Interviewer: What is the target, and where is the site?

Designer: It is a DNA alkylation repair protein from Bacteroidota, possibly a single domain. The site is mostly helical, mixing hydrophobic and charged side chains.

Interviewer: The target sequence is: MNTAELLYQSIQSLASPTELAWIVDKIKTDSKGLSLAFVMTPRQVSKTRVGNIPSWNWQNSTLDQLVRVYLLIQLAEKEDGKSRIETLFDTAEMNELVALYRALPVLPTPEIWLHRATDAVRSNMGPVFDAIAFGNPYPFQYFSELAWNQLVLKCIFNDKPIHLIEGLDERANQALANTLADFAHERWAAGRRVPSQVWRLIRNFQTDTKEQDLKRLAESADPNDQKAAELVLQNSPLEAWKVLEKEETAY

The starting nanobody is: QVQLVESGGGLVQAGGSLRLSCAASESLDFFFLMGWFRQAPGPEREFVATIWPFNDSTYYRNSVKGRFTISRDNAKNTVYLQMNNMKPEDTAVYYCAAQLFGFRLRPEEVDYWGQGTQVTVSS

A model of the two together, with the target as the first chain:
Amino acid sequence: MNTAELLYQSIQSLASPTELAWIVDKIKTDSKGLSLAFVMTPRQVSKTRVGNIPSWNWQNSTLDQLVRVYLLIQLAEKEDGKSRIETLFDTAEMNELVALYRALPVLPTPEIWLHRATDAVRSNMGPVFDAIAFGNPYPFQYFSELAWNQLVLKCIFNDKPIHLIEGLDERANQALANTLADFAHERWAAGRRVPSQVWRLIRNFQTDTKEQDLKRLAESADPNDQKAAELVLQNSPLEAWKVLEKEETAY
Amino acid sequence: QVQLVESGGGLVQAGGSLRLSCAASESLDFFFLMGWFRQAPGPEREFVATIWPFNDSTYYRNSVKGRFTISRDNAKNTVYLQMNNMKPEDTAVYYCAAQLFGFRLRPEEVDYWGQGTQVTVSS
């Protein structure tokens, strides 16, 4: 079952009969009608909270957001869909941008939107940044190593929950590990803690100070630091790192 | 083509103040790290200050901390270095620098350099 079918099943289970009738009516319209329906969705569809959607791991989703993503998939199938979606990006307010960025991995020819996705990483709007960063396979699949490392480090700087980044461990790399070692030392020099999941990203790489850093963590009074050192030193399986996810609260 | 253009250099008396500007041809959010280096007579550019445009965090060389302040104006795509209580040892060519990634400005990792502006502090 493809992503569009899974989204529709979720919408069908959560939407009122009136909401579903509106959605079914709008998916039958042309690209202009779909564009207008995208904009009008919050006036027609509730903000009922939704759980995880099969195929990707959304956080804090609402029914109107799901419907917007579904409408974008329908719009993208139209002959002028790319042009219409470009216009939606150019005129979007914050919540419209969130839906656009969440939809990227499930649109046809996702690679054409790379410049838009990197714009989201530079955004000062927290929800827009979160839409590209978390539960979204697009950065994992399409970002250069440079763009990937910028995303991850910006998350760490802003105390965001990096364990929610899709592909976090698969995309770990030596340049990121070296930079995170520098980050850790500056945090310690300032008397501040280093988020425990940083050591998850360093675990498989050598840095000049790794042995000294792990000794410092093992000797820390903080039980999360002690646990991170243990997990690295024992070469623990990735599943064992889940105990440290509680340190990073979910959105 | 990315360009960084410094201005505001010149001659100042010891104890005086000077403000350098670095105008960028791109939005400051395009860069991950920005800041200043300086070069006195000799082979090495010396780190002075860093700013992270996305959260305004700053970091300074110890010898300038408390005397120099780095800041930015996003509307003007400009980074500033306010230099107070200047000393003869601050005499150098000052270079604006920008990096697309990293935690520290390092001369070998800088992606874009300005042309430099001379600052001379007379005793």

How should we read the results?

Designer: All structures and effects on binding are computed, not measured. Numbering is sequential along each chain, with no antibody scheme. Residues we mention below 110 are the binder's; higher ones are the target's.

Interviewer: We begin with N55I/D56E/E109D. What happens?

Designer: N55, in CDR2, grazes F157 and N158; the others have no steady contact. Predicted affinity is lower. I55 packs on F157, but Y59 leaves E186, perhaps outweighing that gain. The starting design stays.

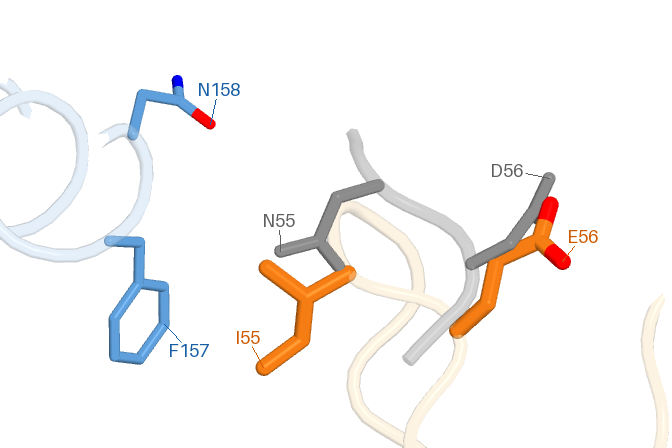
N55I and D56E near target F157 and N158, with old side chains gray, new ones orange and target residues blue. Here and below, any dashes link polar atoms that lie close in one sampled model; some don't hold up in repeat predictions, and the text doesn't count them.

Interviewer: What about D29I/F54Y/F101N?

Designer: D29 brushes R122 and N124, F54 lies against K154 and F157, and CDR3's F101 contacts L146, N149, Q150, L153 and T179. The variant is far less likely to bind, by the model, and has no reliable pose. Small, polar asparagine may poorly replace that ring.

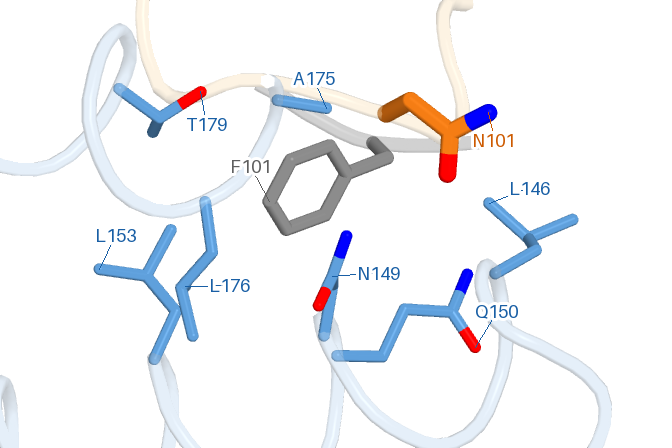
F101N laid onto the earlier pose, near target L146, L153 and T179.

Interviewer: And N55F/L100I/F101I?

Designer: Besides N55 and F101, this changes L100, which touches L146 and hydrogen-bonds to Q150 through its backbone. It comes out far behind in the prediction, with no dependable placement. Hydrophobicity alone may not suffice at 101.

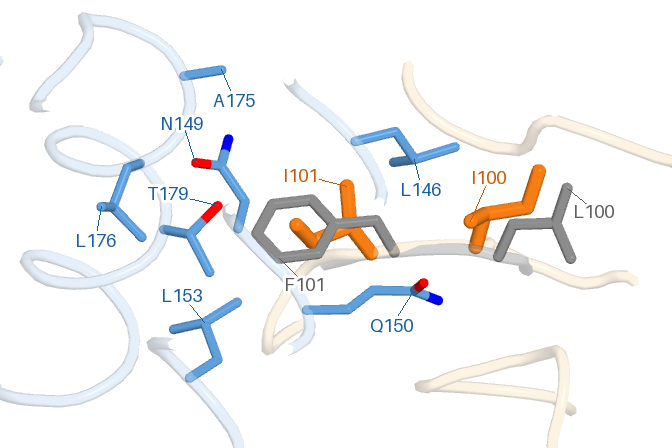
F101I and L100I near target L146, Q150 and L153.

Interviewer: How does N55D/Y59H/F101H fare?

Designer: Y59 rests on E186, while N55 and F101 sit as before. Predicted affinity is much lower, and the pose is uncertain. Histidine keeps a ring at 101, but perhaps too small and polar a one.

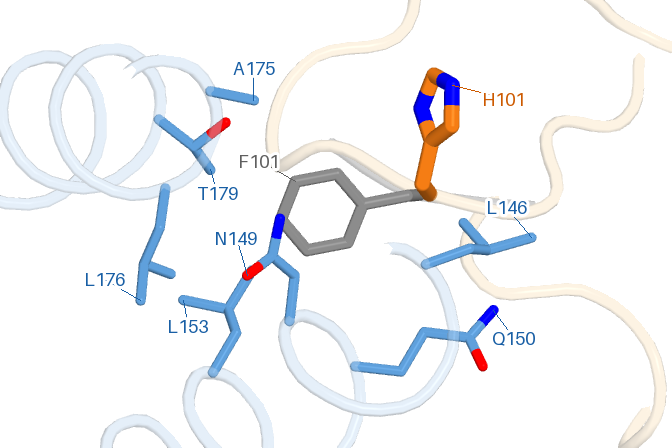
F101H laid onto the earlier pose, near target L146, L153 and T179.

Interviewer: Next is F32H/F54D/R106H.

Designer: CDR1's F32 covers Q150 and L153, F54 meets K154 and F157, and R106 forms a salt bridge with D182. This is predicted to bind far more weakly, without a credible pose. Losing hydrophobic packing and a charge pair together could explain it.

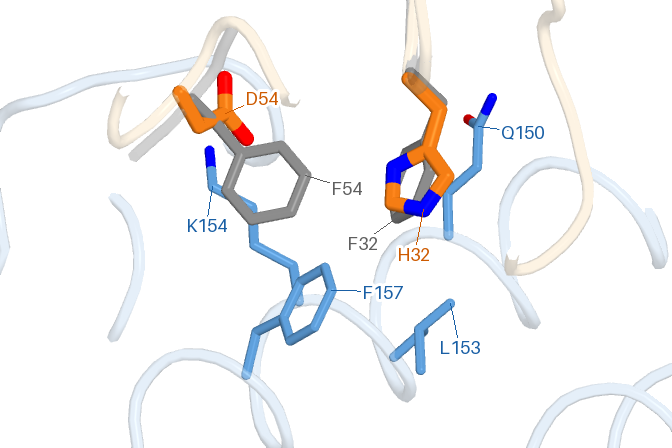
F32H and F54D laid onto the earlier pose, near target Q150, L153, K154 and F157.

Interviewer: What of F101Q/G102K/R106N?

Designer: G102 skims L153 and T179, next to F101's patch, and R106 pairs with D182. Binding is much less likely, by the model, which cannot place the binder confidently. Lysine may crowd the space while the ring and charge pair disappear.

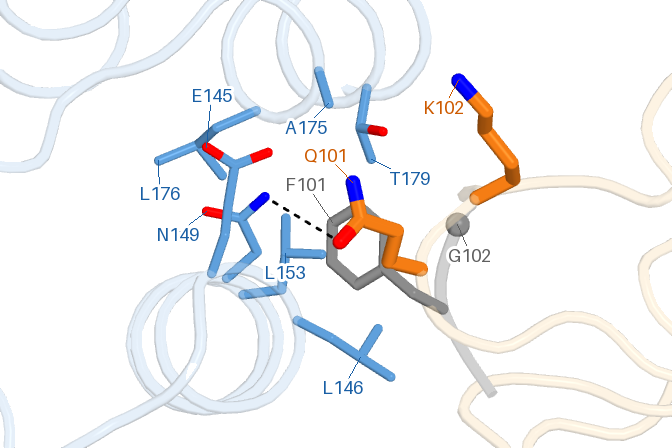
F101Q and G102K near target L146, L153 and T179.

Interviewer: And F32G/F54T/F101Y?

Designer: These phenylalanines together span the surface from L146 to F157, plus T179. The variant falls far behind in the prediction, with no trustworthy pose. Tyrosine's hydroxyl may fit poorly, but two other rings vanish, so blame cannot be assigned.

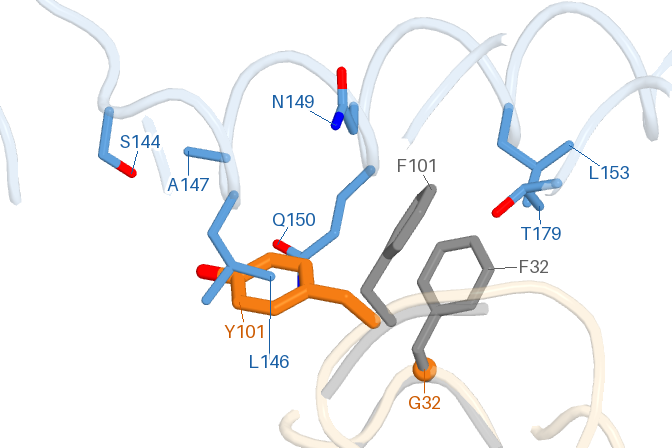
F101Y and F32G laid onto the earlier pose, near target L146, Q150 and L153.

Interviewer: What does F30E/M34T/R104K do?

Designer: F30 hardly reaches R122, M34 has no steady contact, and R104 touches D182 and bridges to E186. Predicted affinity is higher, making this the best design so far. E30 packs on R122 and pairs with K154, D29 pairs with R122, and F31 settles on V121 and R122. K104 keeps only D182, F32 loses its packing and L100 its hydrogen bond. Acidic CDR1 residues plausibly suit this basic patch.

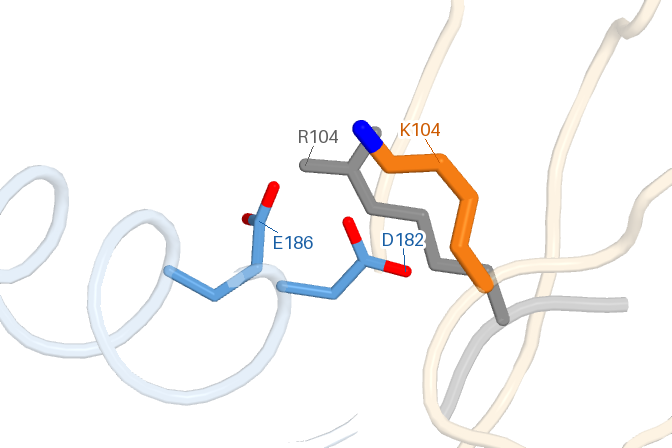
R104K near target D182 and E186.

Interviewer: On that design, W52L/N55I/D56E?

Designer: W52 and N55 both lean on F157; D56 has no steady partner. This is predicted to bind much more tightly and becomes the best design so far. L52 packs on E186, I55 on F157, and Y59 hydrogen-bonds to E186. F54 adds L153, and E30 shifts its packing from R122 to K154. N55I/D56E also appeared in the first round, so its value may depend on the smaller residue at 52 or the intervening substitutions.

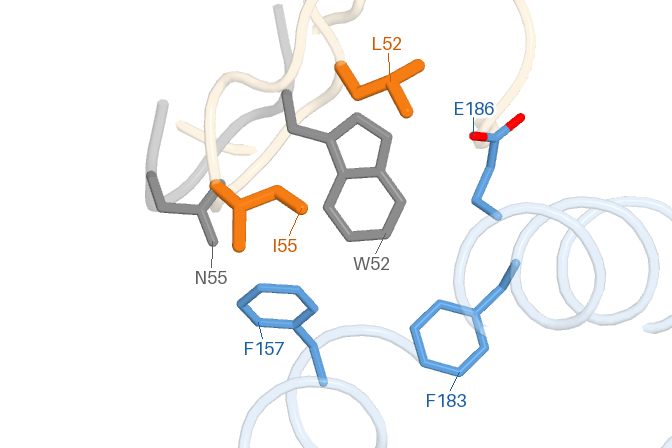
W52L and N55I near target F157, F183 and E186.

Interviewer: Now D29E/F31L/Y59D?

Designer: D29 pairs with R122, F31 contacts V121, R122, Q150 and K154, and Y59 hydrogen-bonds to E186. Predicted affinity is far lower. E29 merely touches R122, L31 loses steady contact, and D59 sits near E186, where like charges probably repel.

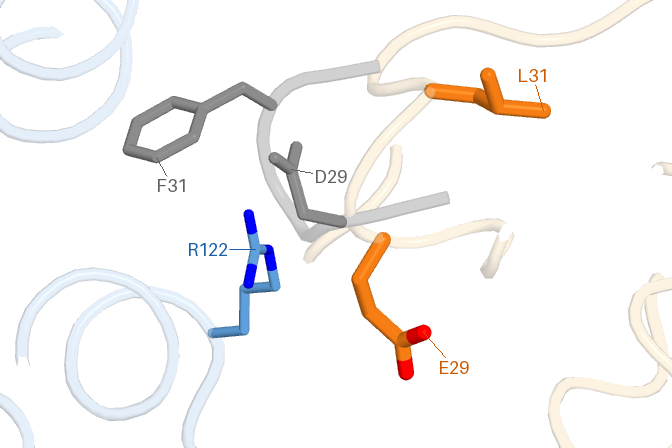
F31L and D29E near target R122, with the old binder laid onto the new pose.

Interviewer: How about L33A/L105M/P107E?

Designer: None of those positions steadily touches the target. The variant comes out far behind in the prediction. They still make no steady contact, but the pose shifts, separating E30 from K154 and F31 from V121. The effect is presumably indirect.

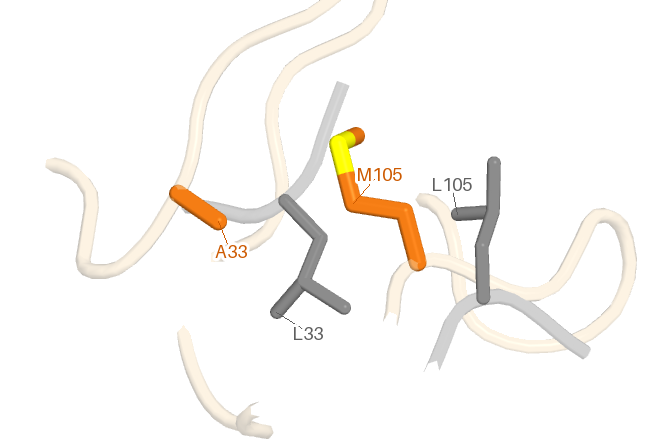
L33A and L105M, with no target residue close enough to draw.

Interviewer: And L105M/P107E/E109D?

Designer: Again, none has a steady partner. Predicted affinity is about unchanged, so the best design so far stays. The pose moves and those same contacts go, but D29's backbone bonds to Q150 and F32 reaches L146 and N149, possibly compensating.

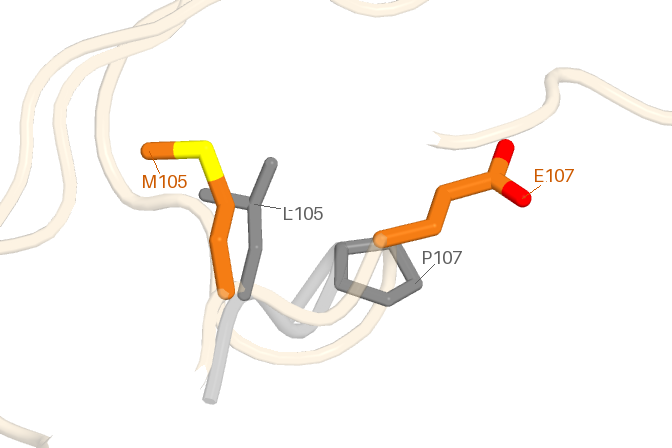
L105M and P107E, with no target residue within drawing range.

Interviewer: What happens with F31L/F54Y/Y59D?

Designer: F31 and Y59 hold the contacts just described, and F54 covers L153, K154 and F157. This is predicted to bind much more weakly. L31 and D59 lack steady contacts, and Y54 retains only K154. Both rounds containing F31L/Y59D fare badly, suggesting that at least one of those rings matters in this pose.

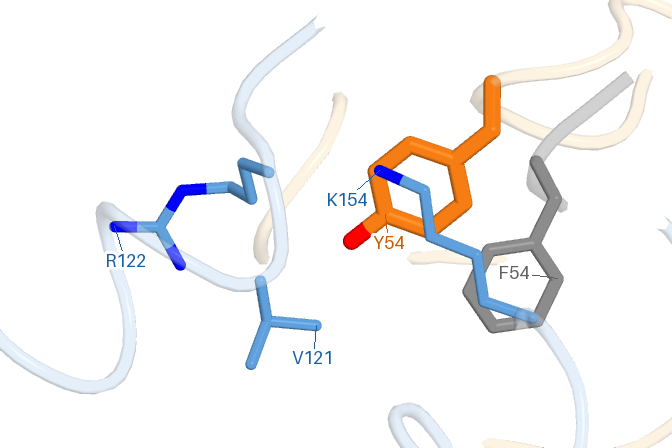
F54Y near target V121, R122 and K154, with the old binder laid onto the new pose.

Interviewer: And D29R/L52R/I55W?

Designer: D29 pairs with R122, L52 touches E186, and I55 rests on F157. It is far less likely to bind, by the model. R52 gains a salt bridge with E186 and W55 keeps F157, but R29 faces R122. Turning attraction into repulsion may be the larger effect.

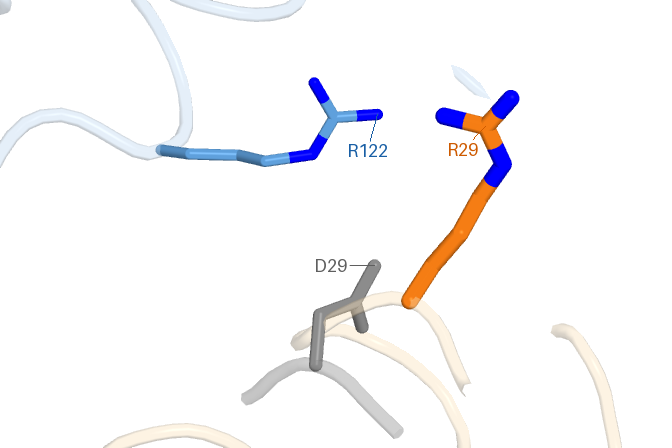
D29R near target R122.

Interviewer: What about L33A/S57A/L105M?

Designer: None makes steady contact. It comes out ahead in the prediction and is carried forward. The new side chains also lack steady partners, but F32 regains Q150 and L153, and E30's backbone bonds to Q150, while the D29 and E30 salt bridges go. The loops may settle differently, though contacts do not explain why L33A/L105M fares so differently with S57A than with P107E.

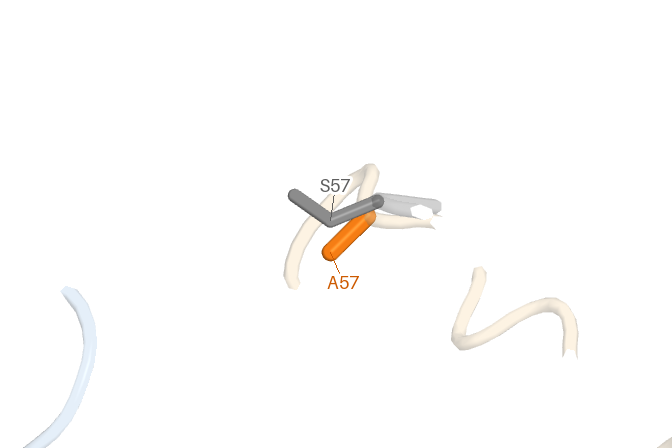
S57A, with the old binder laid onto the new pose and no target residue near enough to draw.

Interviewer: And D29R/E56Y/G102K?

Designer: D29 now packs on R122, E56 hydrogen-bonds to N124, and G102 grazes L153 and T179. Predicted affinity is much lower, with no convincing pose. Repulsion at 29, a lost hydrogen bond and crowding at 102 could each contribute.

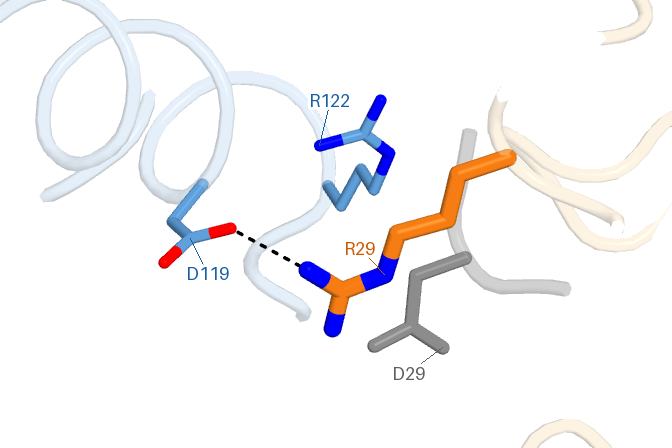
D29R near target D119 and R122.

Interviewer: Which design is best overall?

Designer: The one combining F30E/M34T/R104K, W52L/N55I/D56E and L33A/S57A/L105M. It is predicted to bind far more tightly than the start, with a confidently modelled interface.

Its sequence is: QVQLVESGGGLVQAGGSLRLSCAASESLDEFFATGWFRQAPGPEREFVATILPFIEATYYRNSVKGRFTISRDNAKNTVYLQMNNMKPEDTAVYYCAAQLFGFKMRPEEVDYWGQGTQVTVSS

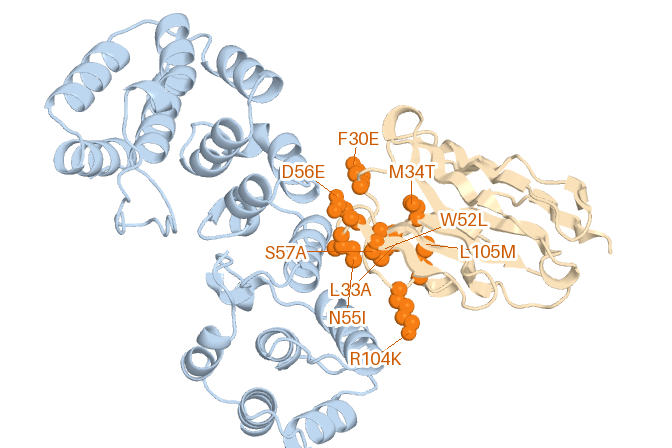
The final complex, target pale blue and binder pale orange, with side chains differing from the start as orange spheres.

Interviewer: What does this target want from a binder?

Designer: The predictions favor a hydrophobic center with matched charges around it. F101 covers N149, Q150, L153, L176 and T179, while F103 spans F157, T179, D182, F183 and E186. L100 meets L146, F32 covers Q150 and L153, F54 reaches V121, R122, Q150 and K154, and I55 packs on K154 and F157.

Around them, the model favors basic K104 and R106 against E186 and D182, acidic D29 near R122, and E56 bonding to N124. The backbones of E30 and L100 bond to Q150.

Avoid replacing F101 or F54, putting lysine at 102 or arginine at 29, and combining F31L with Y59D. Every variant doing so falls far behind in the prediction, although substitutions always come in groups, so individual blame remains an inference.